Nanobody variants against 3-methylmercaptopropionyl-CoA ligase

The target was 3-methylmercaptopropionyl-CoA ligase.

Target sequence: MINASGFKVWPREVEECLYEHPAVREAAVVGAPDPYRGETVLAYVSCKPGAQVDEAALTAHCRAALAVYKCPRHIHIVDELPKTATGKIQRHALRNALRTGPNT

Starting nanobody, numbered sequentially rather than by an antibody scheme: EVQLVESGGGQVETGGSLRLSCQASGSVSSIKLMAWFRQRPGKEREFVATIFIRRGTATYGSSVKGRFTISRDNAKSTVYLQMNSLKPEDTAVYYCYAKLRRGESWGQGTQVTVSS

Every structure and binding effect described here was computed, not measured.

The first variant made the swaps R55K/K99R in the starting nanobody, which served as the template. With this pair, predicted binding weakened. In the template, R55 in CDR2 hydrogen-bonded to the backbone of target A64, and K99 in CDR3 grazed target Y19 and E20. Both swaps kept the positive charge, so side-chain shape may have mattered, but the variant had no reliable pose to show which was responsible.

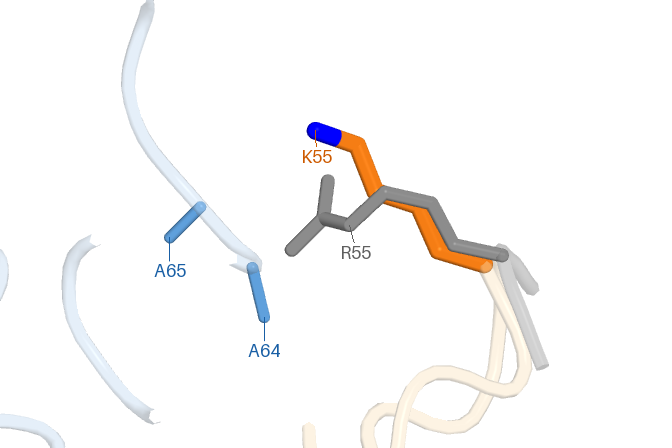
R55K beside target A64 and A65, with the old side chain gray, the new one orange and target residues blue. Only one of the repeated predictions is pictured each time, with dashes for its possible hydrogen bonds; the text counts only contacts that most of the models share.

The modelled interaction was undisturbed by T57V. The CDR2 threonine had only brushed target A64, whereas the similarly sized, nonpolar valine packed against it. Binder A35 and F47 also gained packing on target P22, and binder Y97 a hydrogen bond to target K48. These contacts brought no clear benefit, and the template stayed as it was.

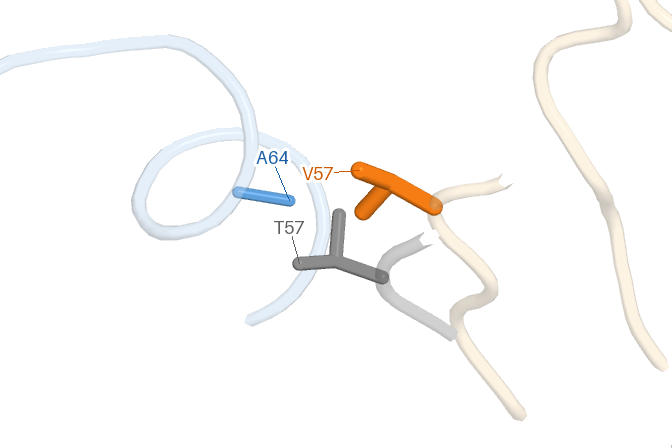
T57V beside target A64.

Carrying T59F/K99T, the binder formed a predicted interaction far weaker than the template's. T59 in CDR2 had rested against A60 on a target helix, and binder K99 had lain near target E20. No dependable pose emerged. A phenyl ring may have crowded the helix, or threonine may have lacked the reach and charge of lysine.

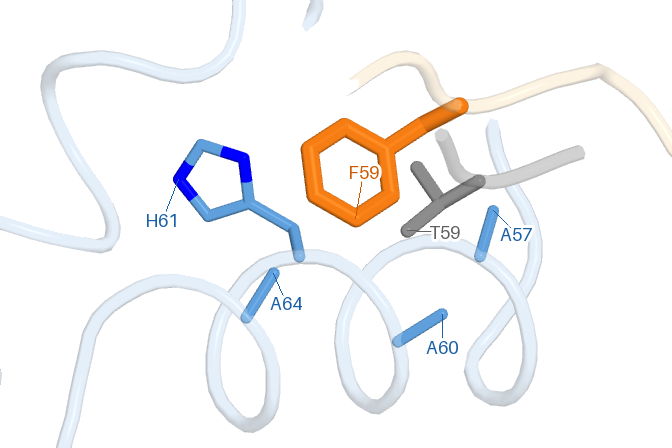
T59F beside target A57, A60, H61 and A64.

Y97R/K99R, compared with the template, was predicted to reduce affinity. The ring of Y97 in CDR3 had lain against target P22, a nonpolar contact to which arginine is probably less suited. The new side chains could not be placed with confidence, however, and K99R may have shared the blame.

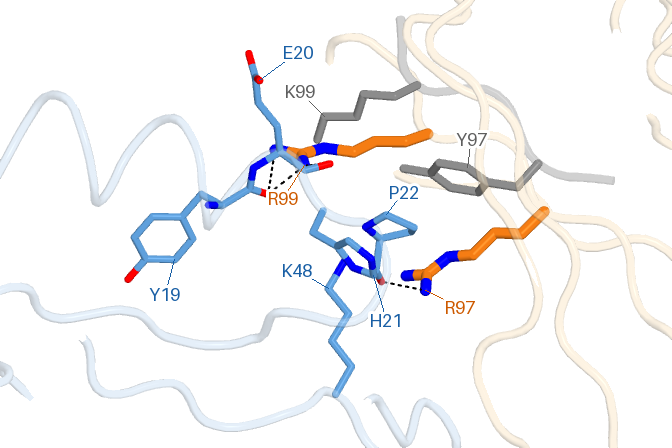
Y97R/K99R beside target Y19, E20, H21, P22 and K48.

In the Y97T variant, the binder's computed hold on the target was unchanged. Threonine still packed against target P22, which suggested that the aromatic ring was dispensable. Binder K99 now lay close to the like charge of target K48. The swap was not kept.

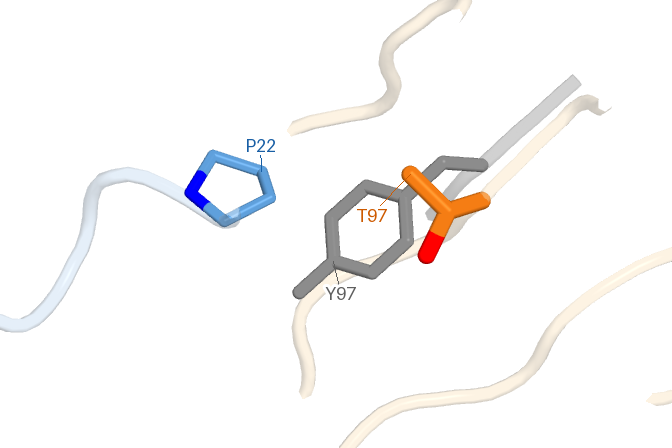
Y97T beside target P22.

With A35S, predicted binding weakened. A35 in CDR1 had made glancing contact with target P22, and the serine variant had no trustworthy pose. A hydroxyl beside the nonpolar proline ring may have had to shed water without finding a hydrogen-bond partner.

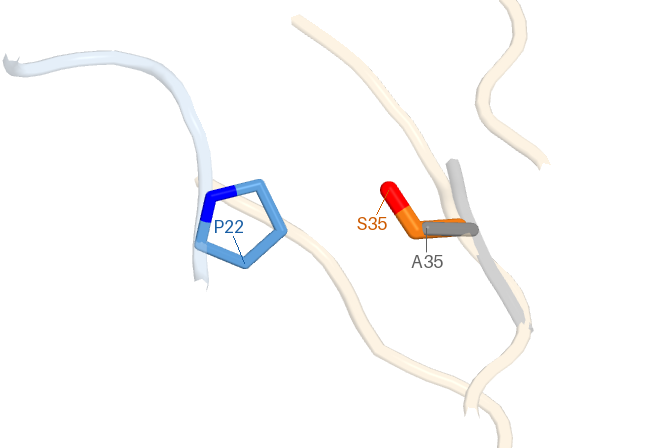
A35S beside target P22.

Due to I53S/K99L, the modelled interaction was undermined. I53 in CDR2 had no consistent contact with the target, while binder K99 lay at the edge of target Y19 and E20. Leucine removed a positive charge near that glutamate, and serine might have altered the CDR2 loop, but the pose was too uncertain to confirm either idea.

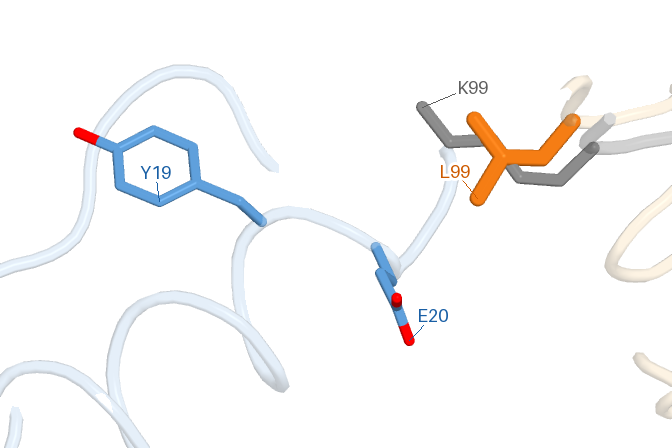
K99L beside target Y19 and E20.

Carrying R55L/T59V, the binder was predicted to interact more weakly than the template did. Leucine could not supply the side-chain hydrogen bond from binder R55 to the backbone of target A64. Valine kept the shape of binder T59, next to target A60, but lacked its hydroxyl. Either loss could have mattered, and the variant did not settle into a clear pose.

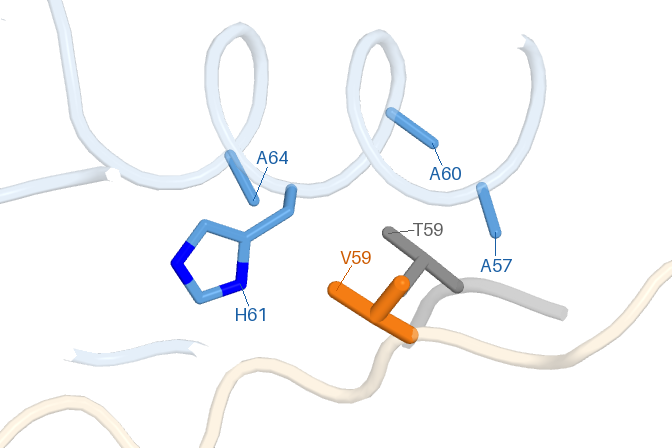
T59V beside target A57, A60, H61 and A64.

L33Y, compared with the template, was predicted to reduce affinity. L33 in CDR1 had lightly touched target E20 and H61. The variant could not be positioned reliably, and one plausible reading was that the larger, more rigid tyrosine did not fit there.

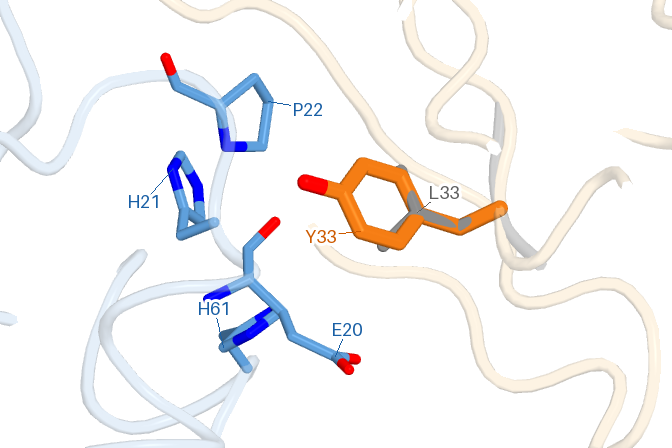
L33Y laid onto the earlier design's pose, beside target E20, H21, P22 and H61.

In the T59M variant, the binder's predicted hold was weaker. Threonine had packed against target A60, while methionine left the pose uncertain. This single swap showed that position 59 was sensitive in its own right, perhaps because a long side chain had little room against the helix.

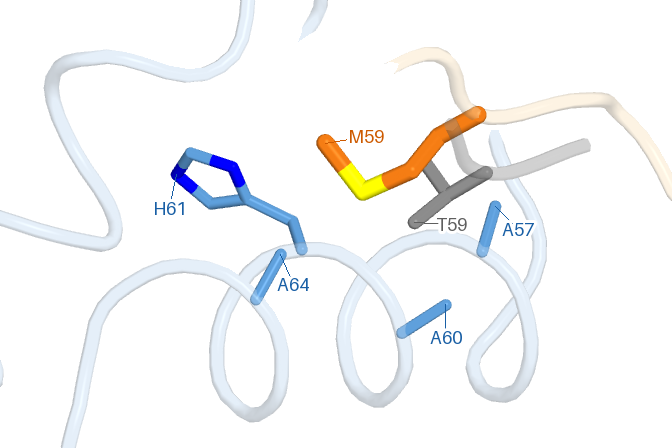
T59M beside target A57, A60, H61 and A64.

With Y97L, predicted binding improved. Leucine packed against target P22 as tyrosine had, and the contacts that changed were in the nanobody's framework. Binder F37 gained packing on target A51, and binder E44 and R45 gained hydrogen bonds to the backbone of target G50, while R45 lost its backbone-to-backbone bond there. Since threonine had made no difference, smaller size alone was an unlikely explanation. A medium-sized, wholly nonpolar side chain may have suited the proline while letting the framework settle against the target loop. This variant became the template.

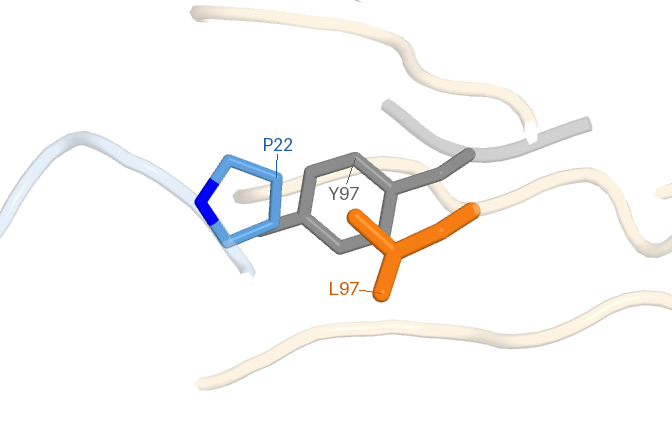
Y97L beside target P22.

Due to R55F/K99F, the computed interaction was severely undermined. In the new template, binder R55 only skimmed target A64 and A65. Binder K99 hydrogen-bonded to the backbone of target Y19 and packed against E20, despite the like charge of target K48 nearby. Phenylalanine could not donate that bond and added bulk at both sites. Without a reliable pose, the loss could not be assigned to either swap.

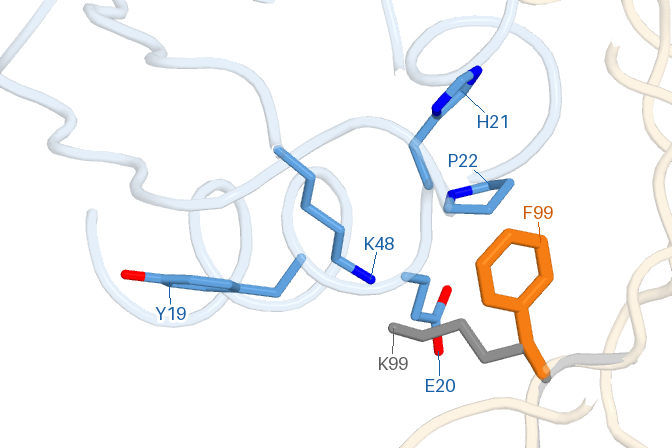
K99F laid onto the earlier design's pose, beside target Y19, E20, H21, P22 and K48.

Carrying F52G/T59S, the binder formed a weaker modelled interaction than the template. In CDR2, F52 had packed against target H61 and T59 against target A60, and neither smaller residue kept a steady contact. The salt bridge from binder K32 to target E20 also disappeared, as did the packing of binder T57 on target A64. Trimming both side chains probably loosened CDR2 from the helix with nothing to compensate.

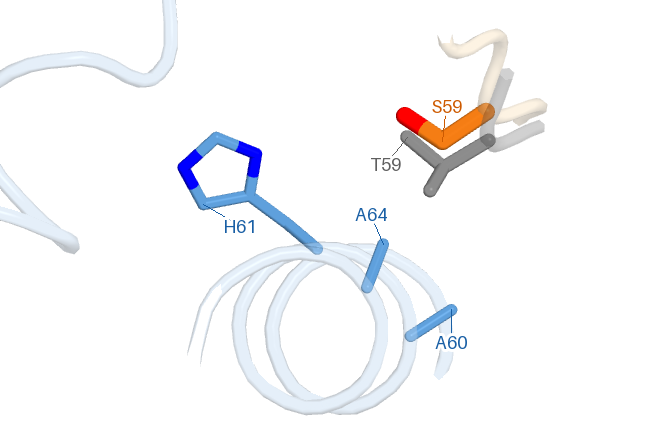
T59S beside target A60, H61 and A64.

R101K, compared with the template, was predicted to preserve affinity. Neither arginine nor lysine at this CDR3 position made a lasting contact with the target, and the charge stayed the same. The swap was not carried forward.

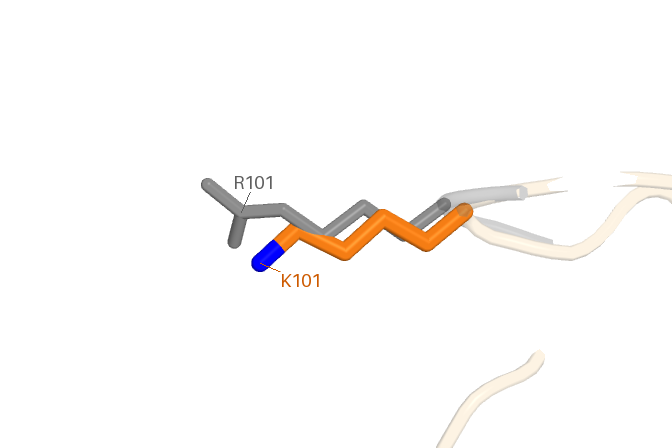
R101K, with no target residue close enough to be drawn.

In the F52K/T57V variant, the binder's predicted hold was stronger. Position 52 traded packing against target H61 for a salt bridge with target E20, while binder K32 lost its own bridge to that glutamate. Binder V57 only brushed target A64, where threonine had packed. Binder L97 and K99 also lost their packing on target P22 and E20, respectively.

A lysine well placed to pair with the glutamate was the likeliest source of the gain, since T57V alone had been neutral. That result came from an earlier template, though, and F52K was never tried alone, so the credit belonged to the pair. Both swaps entered the template.

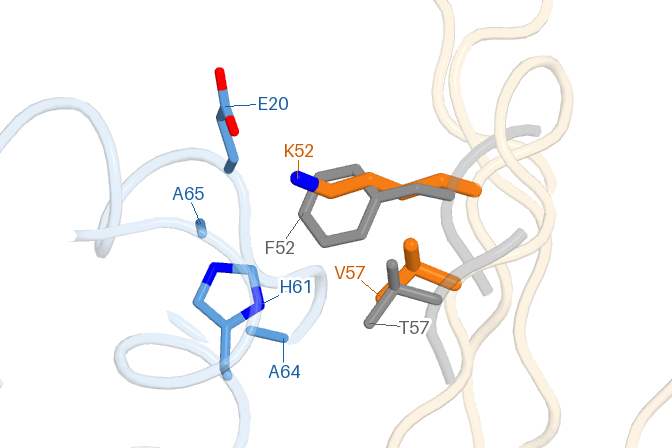
F52K/T57V beside target E20, H61, A64 and A65.

With T59F/K99Y, predicted binding weakened sharply. Binder T59 had been in light contact with target A60, H61 and A64, and binder K99 had hydrogen-bonded to the backbones of target Y19 and E20. The variant gave no credible pose. Crowding at the helix and loss of the lysine's bonds were both plausible causes, as neither swap was isolated.

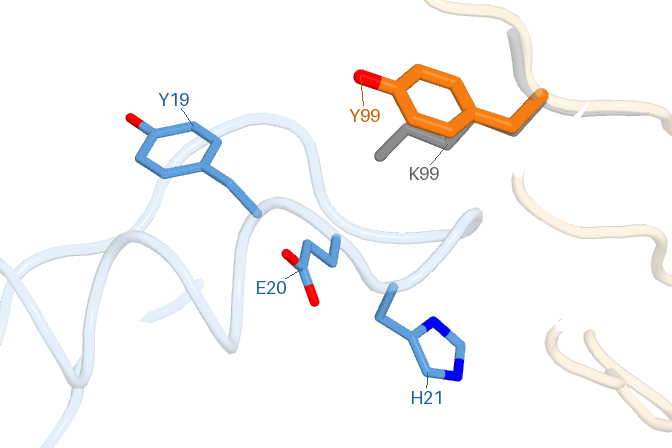
K99Y laid onto the earlier design's pose, beside target Y19, E20 and H21.

The computed interaction was undisturbed by R54E. This CDR2 position had no steady contact with the target before or after, which probably explained why even a charge reversal was tolerated. The template kept its arginine.

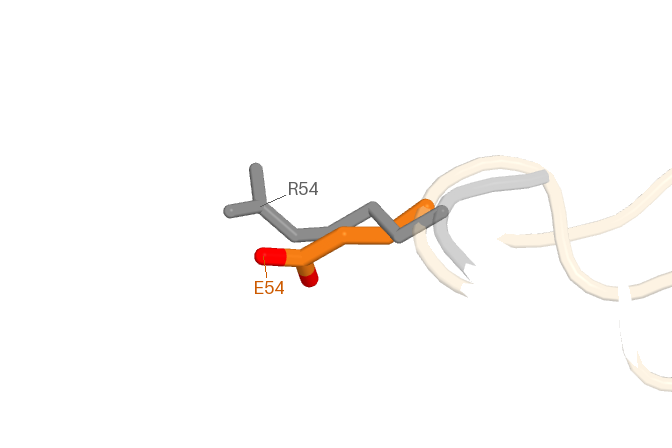
R54E, with no target residue near enough to be drawn.

Carrying T50P, the binder formed a predicted interaction far weaker than the template's. T50 in CDR2 had packed against target P22, and the variant could not be placed with any certainty. Proline lacks a backbone NH and restricts the chain's geometry, so it may have distorted the start of CDR2 as well as disturbing that contact.

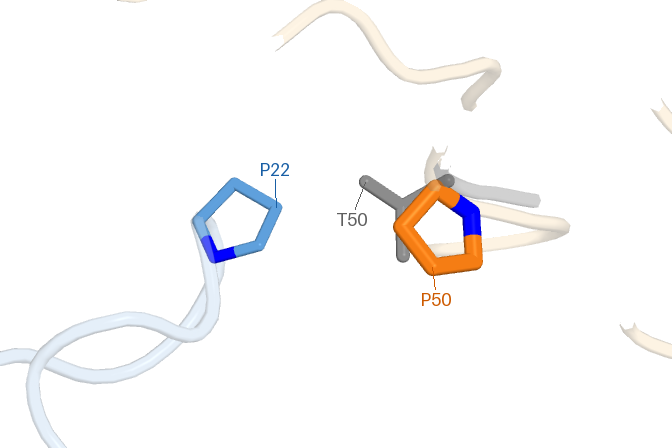
T50P beside target P22.

The best design overall carried F52K/T57V/Y97L. It was predicted to bind far better than the starting nanobody, and its interface was modelled with moderate confidence.

Final sequence: EVQLVESGGGQVETGGSLRLSCQASGSVSSIKLMAWFRQRPGKEREFVATIKIRRGVATYGSSVKGRFTISRDNAKSTVYLQMNSLKPEDTAVYYCLAKLRRGESWGQGTQVTVSS

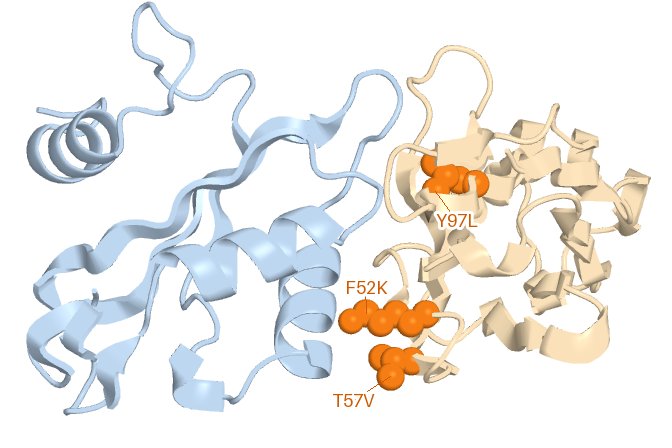
The whole final complex, with the target pale blue, the binder pale orange and the side chains of F52K/T57V/Y97L as orange spheres.

The predictions favored a binder that met this target with its framework as well as its CDRs. Two aromatic side chains supplied broad packing: binder F37 against target P22, A23 and A51, and binder F47 against target H21, V53 and A57. Binder E44, R45 and F47 hydrogen-bonded to the target backbone from G50 to Q52. Binder S62 bonded to target D54, and E104 in CDR3 formed a salt bridge with target K48. None of these positions was varied, so their importance was inferred from contacts alone.

Around target P22, the predictions favored keeping the binder's aliphatic L33, small A35 and compact T50, with leucine the best residue tried at 97. Near target E20 they favored two binder lysines: K52, introduced alongside V57, for the salt bridge, and K99 for hydrogen bonds to the backbone of target Y19 and E20. Facing the target helix, threonine remained the preferred residue at binder position 59.

The single swaps that the predictions disfavored were tyrosine at 33, serine at 35, methionine at 59 and especially proline at 50. Every variant that replaced binder R55 or K99 also fared worse, as did both with phenylalanine at 59, although each carried two swaps. Shrinking 52 and 59 together lowered predicted binding too, while the swaps at 54 and 101, which made no steady contact with the target, neither helped nor hurt.